# Mutating an antibody Fv against an mRNA interferase

The target is an mRNA interferase from Actinomycetota: MTEASQGEVWFCELEPTRGREQAGRRPVAVISVDQLGTGPSGLAIVVPLTTKPQDNPIRPRIDPPEGGLRERSWGLPDMVRSVDRSRLVERWGKLRPGTVEQLSARVRLLIRT

The starting Fv, numbered sequentially along each chain: VH: QVQLQQSRAELARPGASVKMSCKASGYTFTSYAIQWVKQRPGQALEWIGYIRLYSGSTKNNQKFKDKATLTADKSSSTAYMQLSSLTSDDSAVYYCARTTPEESYWGQGTTLTVSS VL: DIVLTQSPAILSVTPGDSVSLSCRASQSVESRLHWYQQRSHESPRLLITYTSFRLSGIPSRFSGNGSGTDFTLNINSVETEDFGMYFCQQDLNSPITFGGGTKLEIK

In silico complex, binder last:
Amino acid sequence: MTEASQGEVWFCELEPTRGREQAGRRPVAVISVDQLGTGPSGLAIVVPLTTKPQDNPIRPRIDPPEGGLRERSWGLPDMVRSVDRSRLVERWGKLRPGTVEQLSARVRLLIRT
Amino acid sequence: QVQLQQSRAELARPGASVKMSCKASGYTFTSYAIQWVKQRPGQALEWIGYIRLYSGSTKNNQKFKDKATLTADKSSSTAYMQLSSLTSDDSAVYYCARTTPEESYWGQGTTLTVSS
Amino acid sequence: DIVLTQSPAILSVTPGDSVSLSCRASQSVESRLHWYQQRSHESPRLLITYTSFRLSGIPSRFSGNGSGTDFTLNINSVETEDFGMYFCQQDLNSPITFGGGTKLEIK
């Protein structure tokens, strides 16, 4: 079973999806703690990445070579999801801890009580 | 520990084919692409191509399109490169490699000698 | 194909010297320029990716800079273990290409 460590960037199969959800194969950043991504659940919590320019301040920019990205990208914290780790098909690299914190902090802003 | 172990040196005749191997250990084989590189003595490195192990898809340098065929066996965690229609220009050391921006792992190389 | 031209071909130095190795691309490779070291009879070793990002375990005396078509690998205070060949490599365009190399040798 694939293991997914925090900060890793994986090429990921996101289909099937519905509506405005991010679809297709694209890179994702693993933001879950290692205990989840290496544990028995078979899951990881991920933030999809896009090369489509974003002017939304909740969506941080991430530049190559970080994460093994080939192009300037943006994280989509508002599309955070749990995925079965079998959806993670190829590991591209790893984000810096500060970048992981930015993504996680943006997710926390969206779900705070 | 990540390791790429390449097959032994090969001696071949012109016109023959050889198939060399690159056995991966210490990681999930399908999670990384494997690249192949040629180096003739005293010359620069030449990129041959790569194989994406999750899909089996390949991308080759056009120079090697009819020369090198890249394959893999997921069950043995082994990548292969077959060289066909050998000539003396094919005499070189061949490397397999797994590279990301934060990590680079290379096999020890397989030496091919093509002689009459 | 993008041609990478390295200069000088041979660089003779004394341990402790600081040196710069040049790599020039025939067209822009943006920041996608990487540096390898190859000691005699060894596999290549990746030192620096994307112009300036040093891999884990690479000593801080190695640094890279440049952009577009002109790139430099710097070695501050060369140590005896640094002698060998150095290659630049681009991966912006297929095929991936390497420079012809600079041999760093003891004076």
């Amino acid at each position: 079973m694939t293991e997914a460590s925090q900060g890793e960037v994986w090429f990921c199969e996101l289909e099937p999806t519905r509506g405005r959800e991010q679809a297709g194969r694209r890179p994702v950043a693993v933001i879950s703690v290692d205990q989840l991504g290496t544990g028995p659940s078979g899951l990881a919590i991920v933030v999809p990445l896009t090369t489509k320019p974003q002017d939304n301040p909740i969506r941080p920019r991430i530049d190559p070579p970080e994460g093994g990205l080939r192009e300037r990208s943006w994280g989509l914290p508002d599309m955070v999801r749990s995925v079965d780790r079998s959806r993670l098909v190829e590991r591209w690299g790893k984000l810096r801890p500060g970048t992981v914190e930015q993504l996680s902090a943006r997710v926390r802003l969206l779900i705070r009580t | 520990q990540v390791q790429l172990q390449q097959s032994r040196a090969e001696l071949a005749r012109p016109g023959a084919s050889v198939k060399m191997s690159c056995k991966a250990s210490g990681y999930t084989f399908t999670s990384y692409a494997i690249q192949w590189v040629k180096q003739r003595p005293g010359q620069a490195l030449e990129w041959i191509g790569y194989i994406r192990l999750y899909s089996g898809s390949t991308k080759n340098n056009q120079k090697f399109k009819d020369k090198a065929t890249l394959t893999a066996d997921k069950s043995s965690s082994t990548a292969y490169m077959q060289l066909s229609s050998l000539t003396s220009d094919d005499s070189a050391v061949y490397y397999c490699a797994r590279t990301t921006p934060e990590e680079s792992y290379w096999g020890q190389g397989t030496t091919l000698t093509v002689s009459s | 194909d993008i041609v990478l031209t390295q200069s000088p071909a041979i660089l003779s130095v004394t341990p402790g010297d600081s040196v710069s190795l040049s790599c020039r691309a025939s067209q822009s490779v943006e920041s996608r320029l990487h540096w390898y070291q190859q000691r005699s009879h060894e596999s290549p070793r990746l030192l620096i990716t994307y112009t300036s990002f040093r891999l884990s375990g690479i000593p801080s005396r190695f640094s890279g800079n440049g952009s577009g078509t002109d790139f430099t690998l710097n070695i501050n205070s060369v140590e005896t273990e640094d002698f060998g060949m150095y290659f630049c490599q681009q991966d912006l365009n297929s095929p991936i290409t390497f420079g012809g190399g600079t041999k760093l040798e003891i004076k």

All structures and outcomes here are computed, and none is measured by experiment.

## VH Ser31Asn

If the binder is given VH Ser31Asn, it will likely bind the target worse than the starting design, our first baseline. In CDR-H1, Ser31 rests against target Trp10 and forms a backbone-to-backbone hydrogen bond with target Arg91. Asparagine keeps both interactions, so the contacts do not explain the loss.

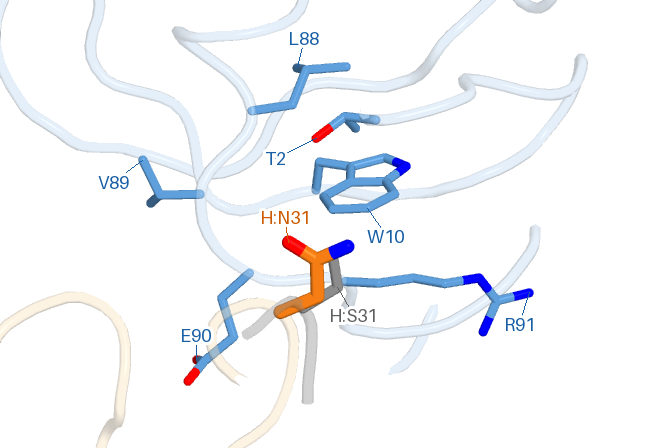
VH Ser31Asn, with the old side chain in gray, the new one in orange, and target residues including Trp10 and Arg91 in blue. The close-ups each come from a single predicted structure, whose polar contacts are dashed; the text follows the consensus of the predictions, so the two can differ.

## VH Tyr54Met

VH Tyr54Met likely makes the Fv a much looser binder than the baseline. The CDR-H2 tyrosine lies against target Phe11, Val89 and Glu90, whereas the methionine variant cannot be placed reliably on the target. A flexible chain probably covers this patch less well than a flat ring.

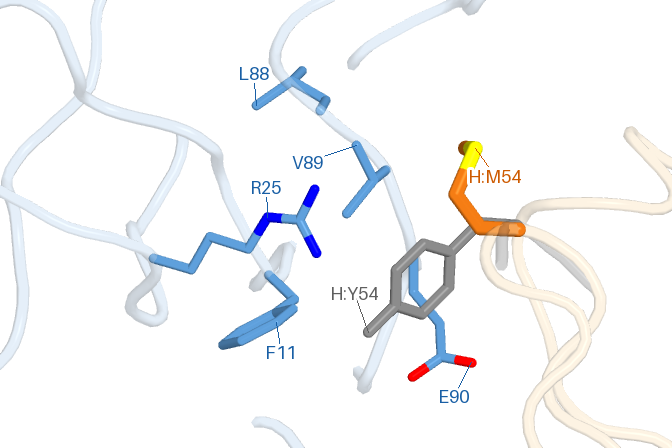
VH Tyr54Met, overlaid on the baseline pose beside target Phe11, Val89 and Glu90.

## VL Arg32Lys

VL Arg32Lys is a probable improvement. The CDR-L1 arginine hydrogen-bonds to the backbone of target Arg70, but also presses against that residue, bringing two positive charges together. Lysine keeps the hydrogen bond, loses the close approach of like charges and forms a salt bridge with target Glu71, which plausibly explains the gain.

The effects reach CDR-H3 as well. VH Pro101 gains contact with target Arg70, while VH Glu102 gives up its salt bridge with target Arg91 and settles against target Gly67, bonding to its backbone. VL Lys32 joins the baseline.

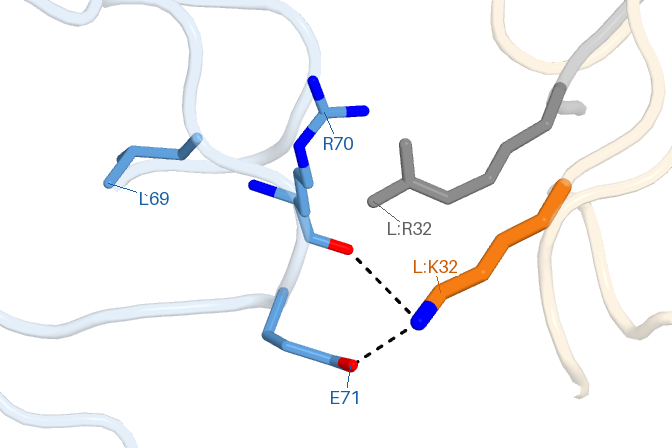
VL Arg32Lys with target Leu69, Arg70 and Glu71.

## VH Pro101Ser

Modeled here is VH Pro101Ser, and it appears to impair binding severely. The CDR-H3 proline fits against Pro65, Gly68 and Arg70 in a target loop, and with serine the binding mode becomes uncertain. Proline offers a nonpolar ring and restricts its own backbone, and either property may matter.

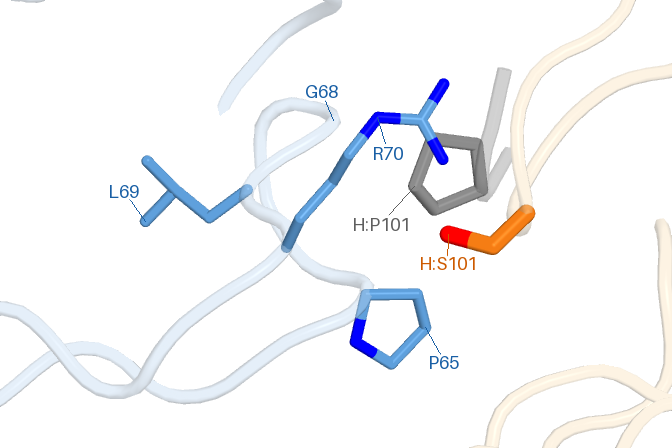
VH Pro101Ser, overlaid on the baseline pose near target Pro65, Gly68 and Arg70.

## VL Asp91Met

Once VL Asp91Met is in the sequence, affinity is expected to be much lower. The CDR-L3 aspartate forms a salt bridge with target Arg70. Methionine yields no dependable model of the complex, perhaps because it leaves that arginine without its countercharge.

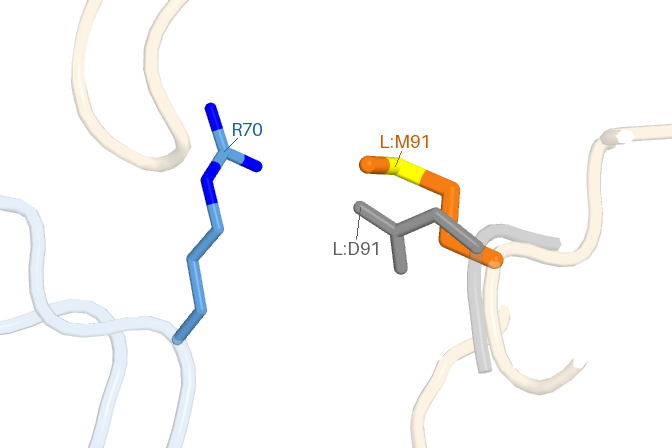
VL Asp91Met, overlaid on the baseline pose next to target Arg70.

## VH Ser31Thr

For the VH Ser31Thr variant, predicted affinity falls relative to the baseline. Threonine retains a hydroxyl and adds a methyl group, and it keeps both the contact with target Trp10 and the backbone bond with target Arg91. Again the contacts give no reason for the decline, and serine stays.

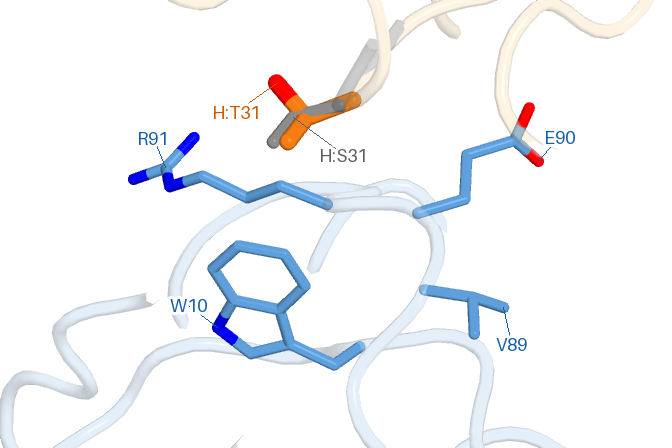
VH Ser31Thr with target Trp10 and Arg91.

## VL Tyr50Val

Given VL Tyr50Val, the Fv will likely bind far worse. This CDR-L2 tyrosine lies against target Pro64, Pro65 and Arg70 and hydrogen-bonds to the backbone of that arginine. The valine variant has no trustworthy placement. Aromatic rings stack well on prolines, and valine probably lacks the reach for that surface, as well as having no hydroxyl.

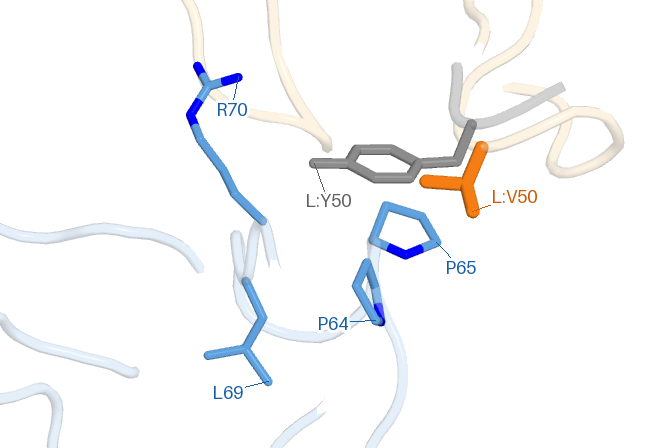
VL Tyr50Val with target Pro64, Pro65 and Arg70.

## VH Glu102His

VH Glu102His likely loosens binding a great deal. In the baseline, this CDR-H3 glutamate lies along target Gly67 and Gly68 and hydrogen-bonds to their backbones and to that of target Lys94. Histidine instead bonds to the backbone of target Pro65 and touches target Pro65, Glu66 and Gly67. Its ring seems a poor substitute for a slender chain that reaches target Gly68 and Lys94.

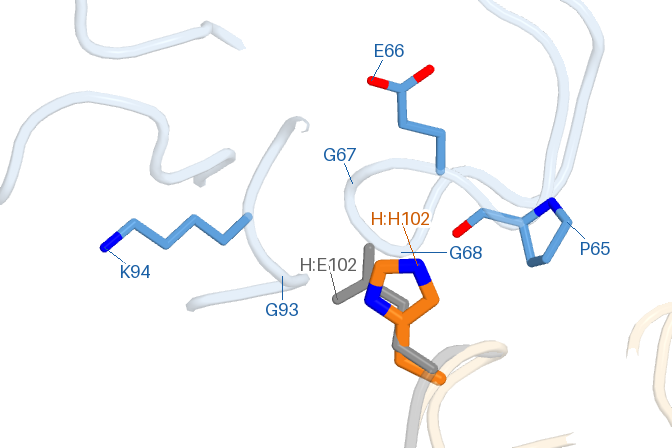
VH Glu102His with target Pro65 through Gly68, Gly93 and Lys94.

## VH Thr100Lys

VH Thr100Lys is a probable impairment, and a large one. The CDR-H3 threonine only grazes target Arg70 and Trp92, yet with lysine no convincing complex emerges. A long, positive side chain may be hard to accommodate near target Arg70. A position with little contact is not necessarily free to change.

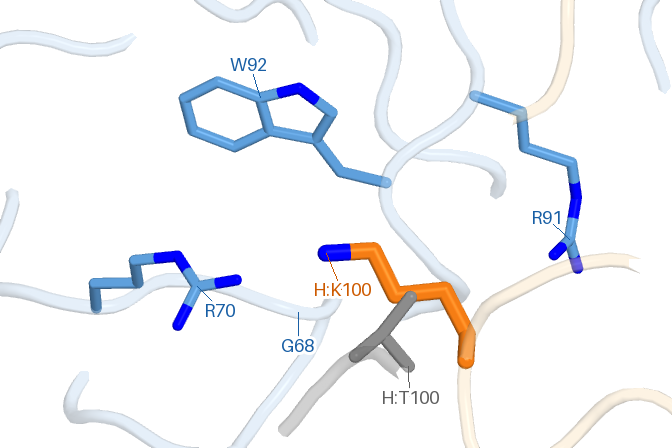
VH Thr100Lys with target Arg70, Arg91 and Trp92.

## VH Glu102Asn

The mutation modeled in this case is VH Glu102Asn, and it appears to weaken binding greatly. Glutamate reaches the backbone of target Gly67, Gly68 and Lys94, while the asparagine variant has no well-defined pose. Asparagine is both shorter and uncharged, and this variant alone cannot separate the two effects.

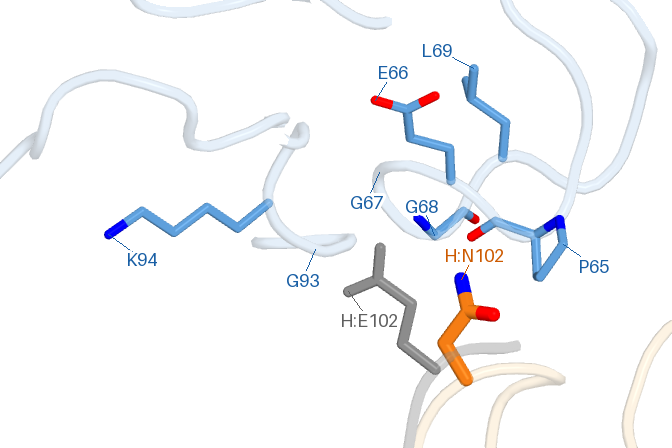
VH Glu102Asn, overlaid on the baseline pose near target Gly67, Gly68 and Lys94.

## VH Thr30Gln

With VH Thr30Gln in the sequence, affinity is predicted to be about unchanged. Threonine and glutamine at this CDR-H1 position both merely brush target Val89, so the longer side chain apparently finds nothing more to hold. The baseline keeps threonine.

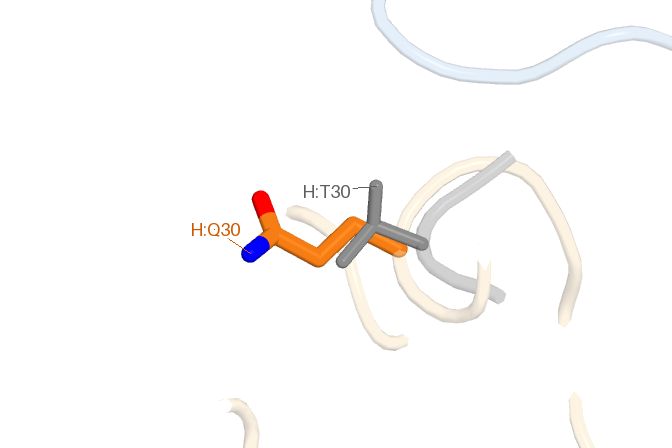
VH Thr30Gln, with no target residue near enough to be drawn.

## VL Phe53Lys

For the VL Phe53Lys variant, computed affinity falls sharply. The CDR-L2 phenylalanine sits against target Pro65, and with lysine the Fv cannot be positioned with confidence. A flexible, charged side chain is probably a poor partner for the nonpolar proline ring.

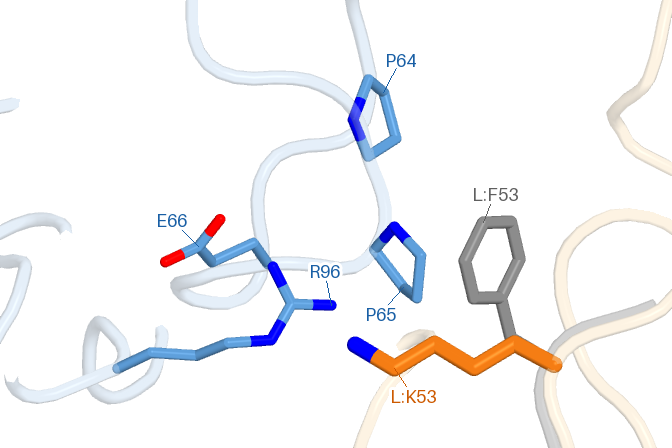
VL Phe53Lys, overlaid on the baseline pose beside target Pro64, Pro65, Glu66 and Arg96.

## VH Tyr54Leu

If the binder receives VH Tyr54Leu, it will likely bind much worse. Like methionine, leucine gives no reliable complex in place of the tyrosine that covers target Phe11, Val89 and Glu90. Together the two variants suggest that hydrophobicity is not enough, and that the ring, its hydroxyl or both are needed.

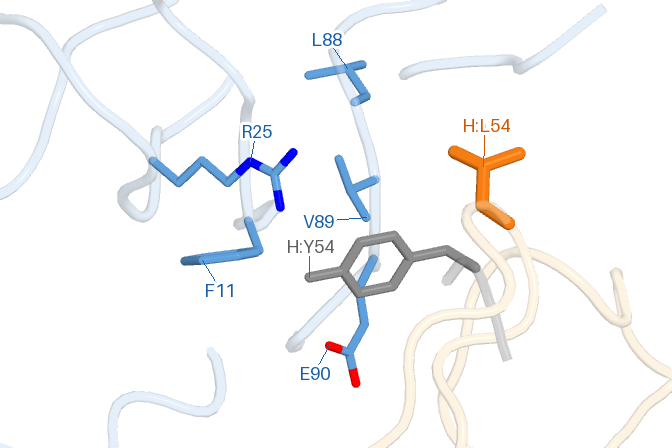
VH Tyr54Leu with target Phe11, Val89 and Glu90.

## VH Ser31His

VH Ser31His likely makes the Fv a tighter binder than the baseline. Histidine preserves serine's contact with target Trp10 and its backbone bond with target Arg91. Elsewhere, the backbone of VH Thr99 gains a hydrogen bond to target Arg70.

Asparagine and threonine kept the same local contacts and fared worse, so added bulk alone is an unlikely cause. The aromatic imidazole may suit the tryptophan better. VH His31 joins VL Lys32 in the baseline.

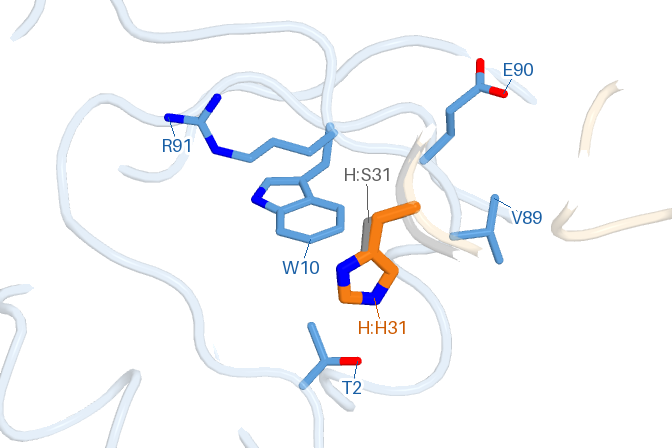
VH Ser31His with target Thr2, Trp10 and Arg91.

## VH Tyr32Leu

VH Tyr32Leu probably brings a large impairment. The CDR-H1 tyrosine leans on target Arg91, and leucine leaves the pose in doubt. An aromatic face can interact favorably with arginine's flat, charged group, which may be what leucine fails to replace.

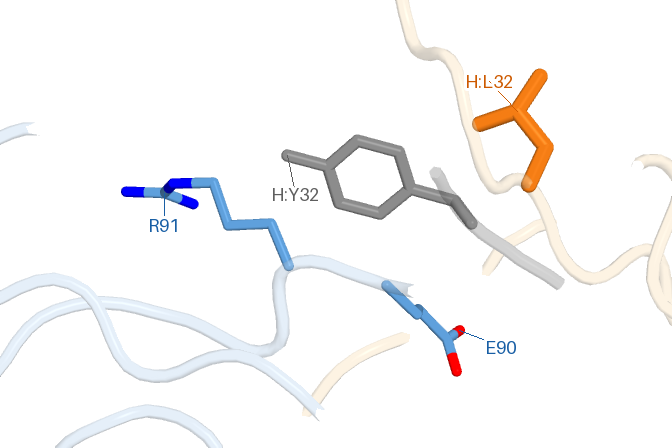
VH Tyr32Leu with target Glu90 and Arg91.

## VL Thr51Val

When VL Thr51Val is modeled, it appears to leave binding essentially unaffected. Neither residue makes a lasting contact with the target from this CDR-L2 position, and their similar shapes presumably leave the loop undisturbed. The mutation is not carried forward.

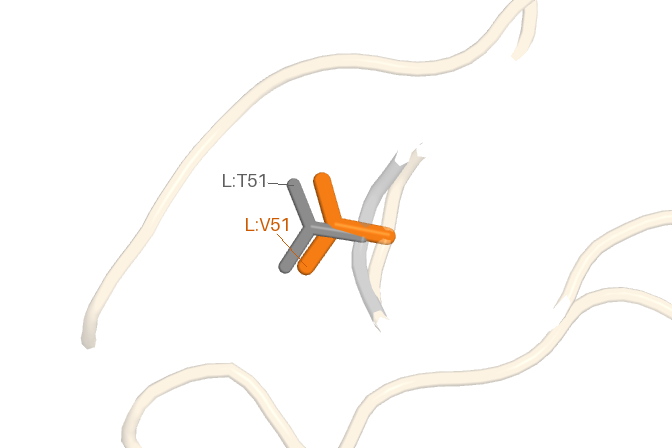
VL Thr51Val, with no target residue close enough to appear.

## VH Glu102Gln

Once VH Glu102Gln is in the sequence, affinity is expected to be higher. Glutamine still lies along target Gly67 and Gly68 and bonds to the backbone of target Lys94. It exchanges the hydrogen bonds to the two glycines for one to the backbone of target Pro65, and the bond from VH Thr99 to target Arg70 disappears.

Glutamine has glutamate's length, but its amide can donate hydrogen bonds as well as accept them. Read alongside asparagine and histidine, it suggests that reach and shape matter here and that the negative charge is dispensable. VH Gln102 enters the baseline.

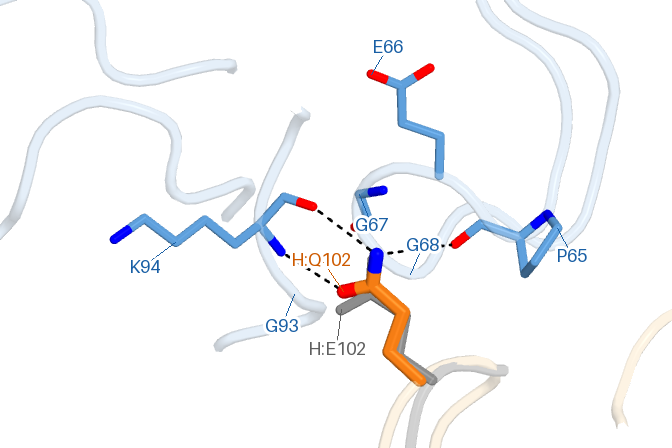
VH Glu102Gln with target Pro65, Gly67, Gly68 and Lys94.

## VH Ser31His/Glu102Gln with VL Arg32Lys

The best design overall combines these three mutations: VH: QVQLQQSRAELARPGASVKMSCKASGYTFTHYAIQWVKQRPGQALEWIGYIRLYSGSTKNNQKFKDKATLTADKSSSTAYMQLSSLTSDDSAVYYCARTTPQESYWGQGTTLTVSS VL: DIVLTQSPAILSVTPGDSVSLSCRASQSVESKLHWYQQRSHESPRLLITYTSFRLSGIPSRFSGNGSGTDFTLNINSVETEDFGMYFCQQDLNSPITFGGGTKLEIK

It is predicted to bind far better than the starting Fv, and its interface is modeled with confidence. In this complex, VH His31 also touches and hydrogen-bonds to target Thr2, and VH Tyr32 hydrogen-bonds to target Arg91.

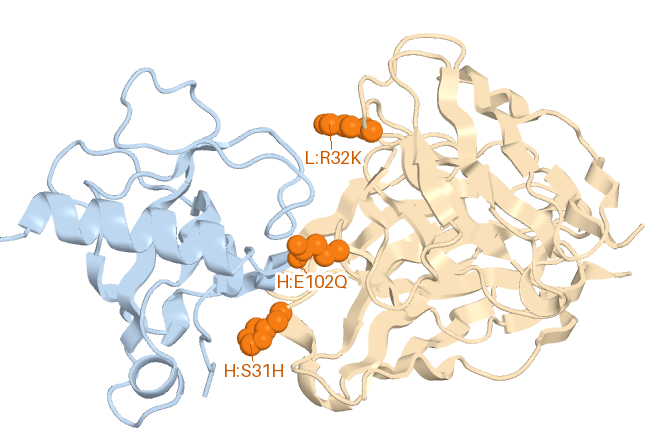
The whole final complex, with the target in pale blue, the Fv in pale orange and the mutated side chains as orange spheres.

## What this target wants from a binder

Along the target loop from Pro64 to Glu71, the predictions favor rings against the prolines, supplied by VL Tyr50, VL Phe53 and VH Pro101. They also favor matched charges, with VL Asp91 facing target Arg70 and lysine at VL 32 reaching target Glu71. At VH 102, glutamine does best of the residues tried, apparently because a long, neutral amide suits the exposed target backbone.

On the target's strands, the predictions favor aromatic side chains: VH His31 on target Trp10, VH Tyr32 on target Arg91, and VH Tyr54 across target Phe11, Val89 and Glu90.

They argue against replacing the contacting tyrosines or phenylalanine with nonaromatic residues, giving up VH Pro101 or VL Asp91, and placing lysine at VH 100. Asparagine or threonine at VH 31 and histidine or asparagine at VH 102 are also disfavored. The mutations tried at VH 30 and VL 51, which have little or no target contact, make no appreciable predicted difference.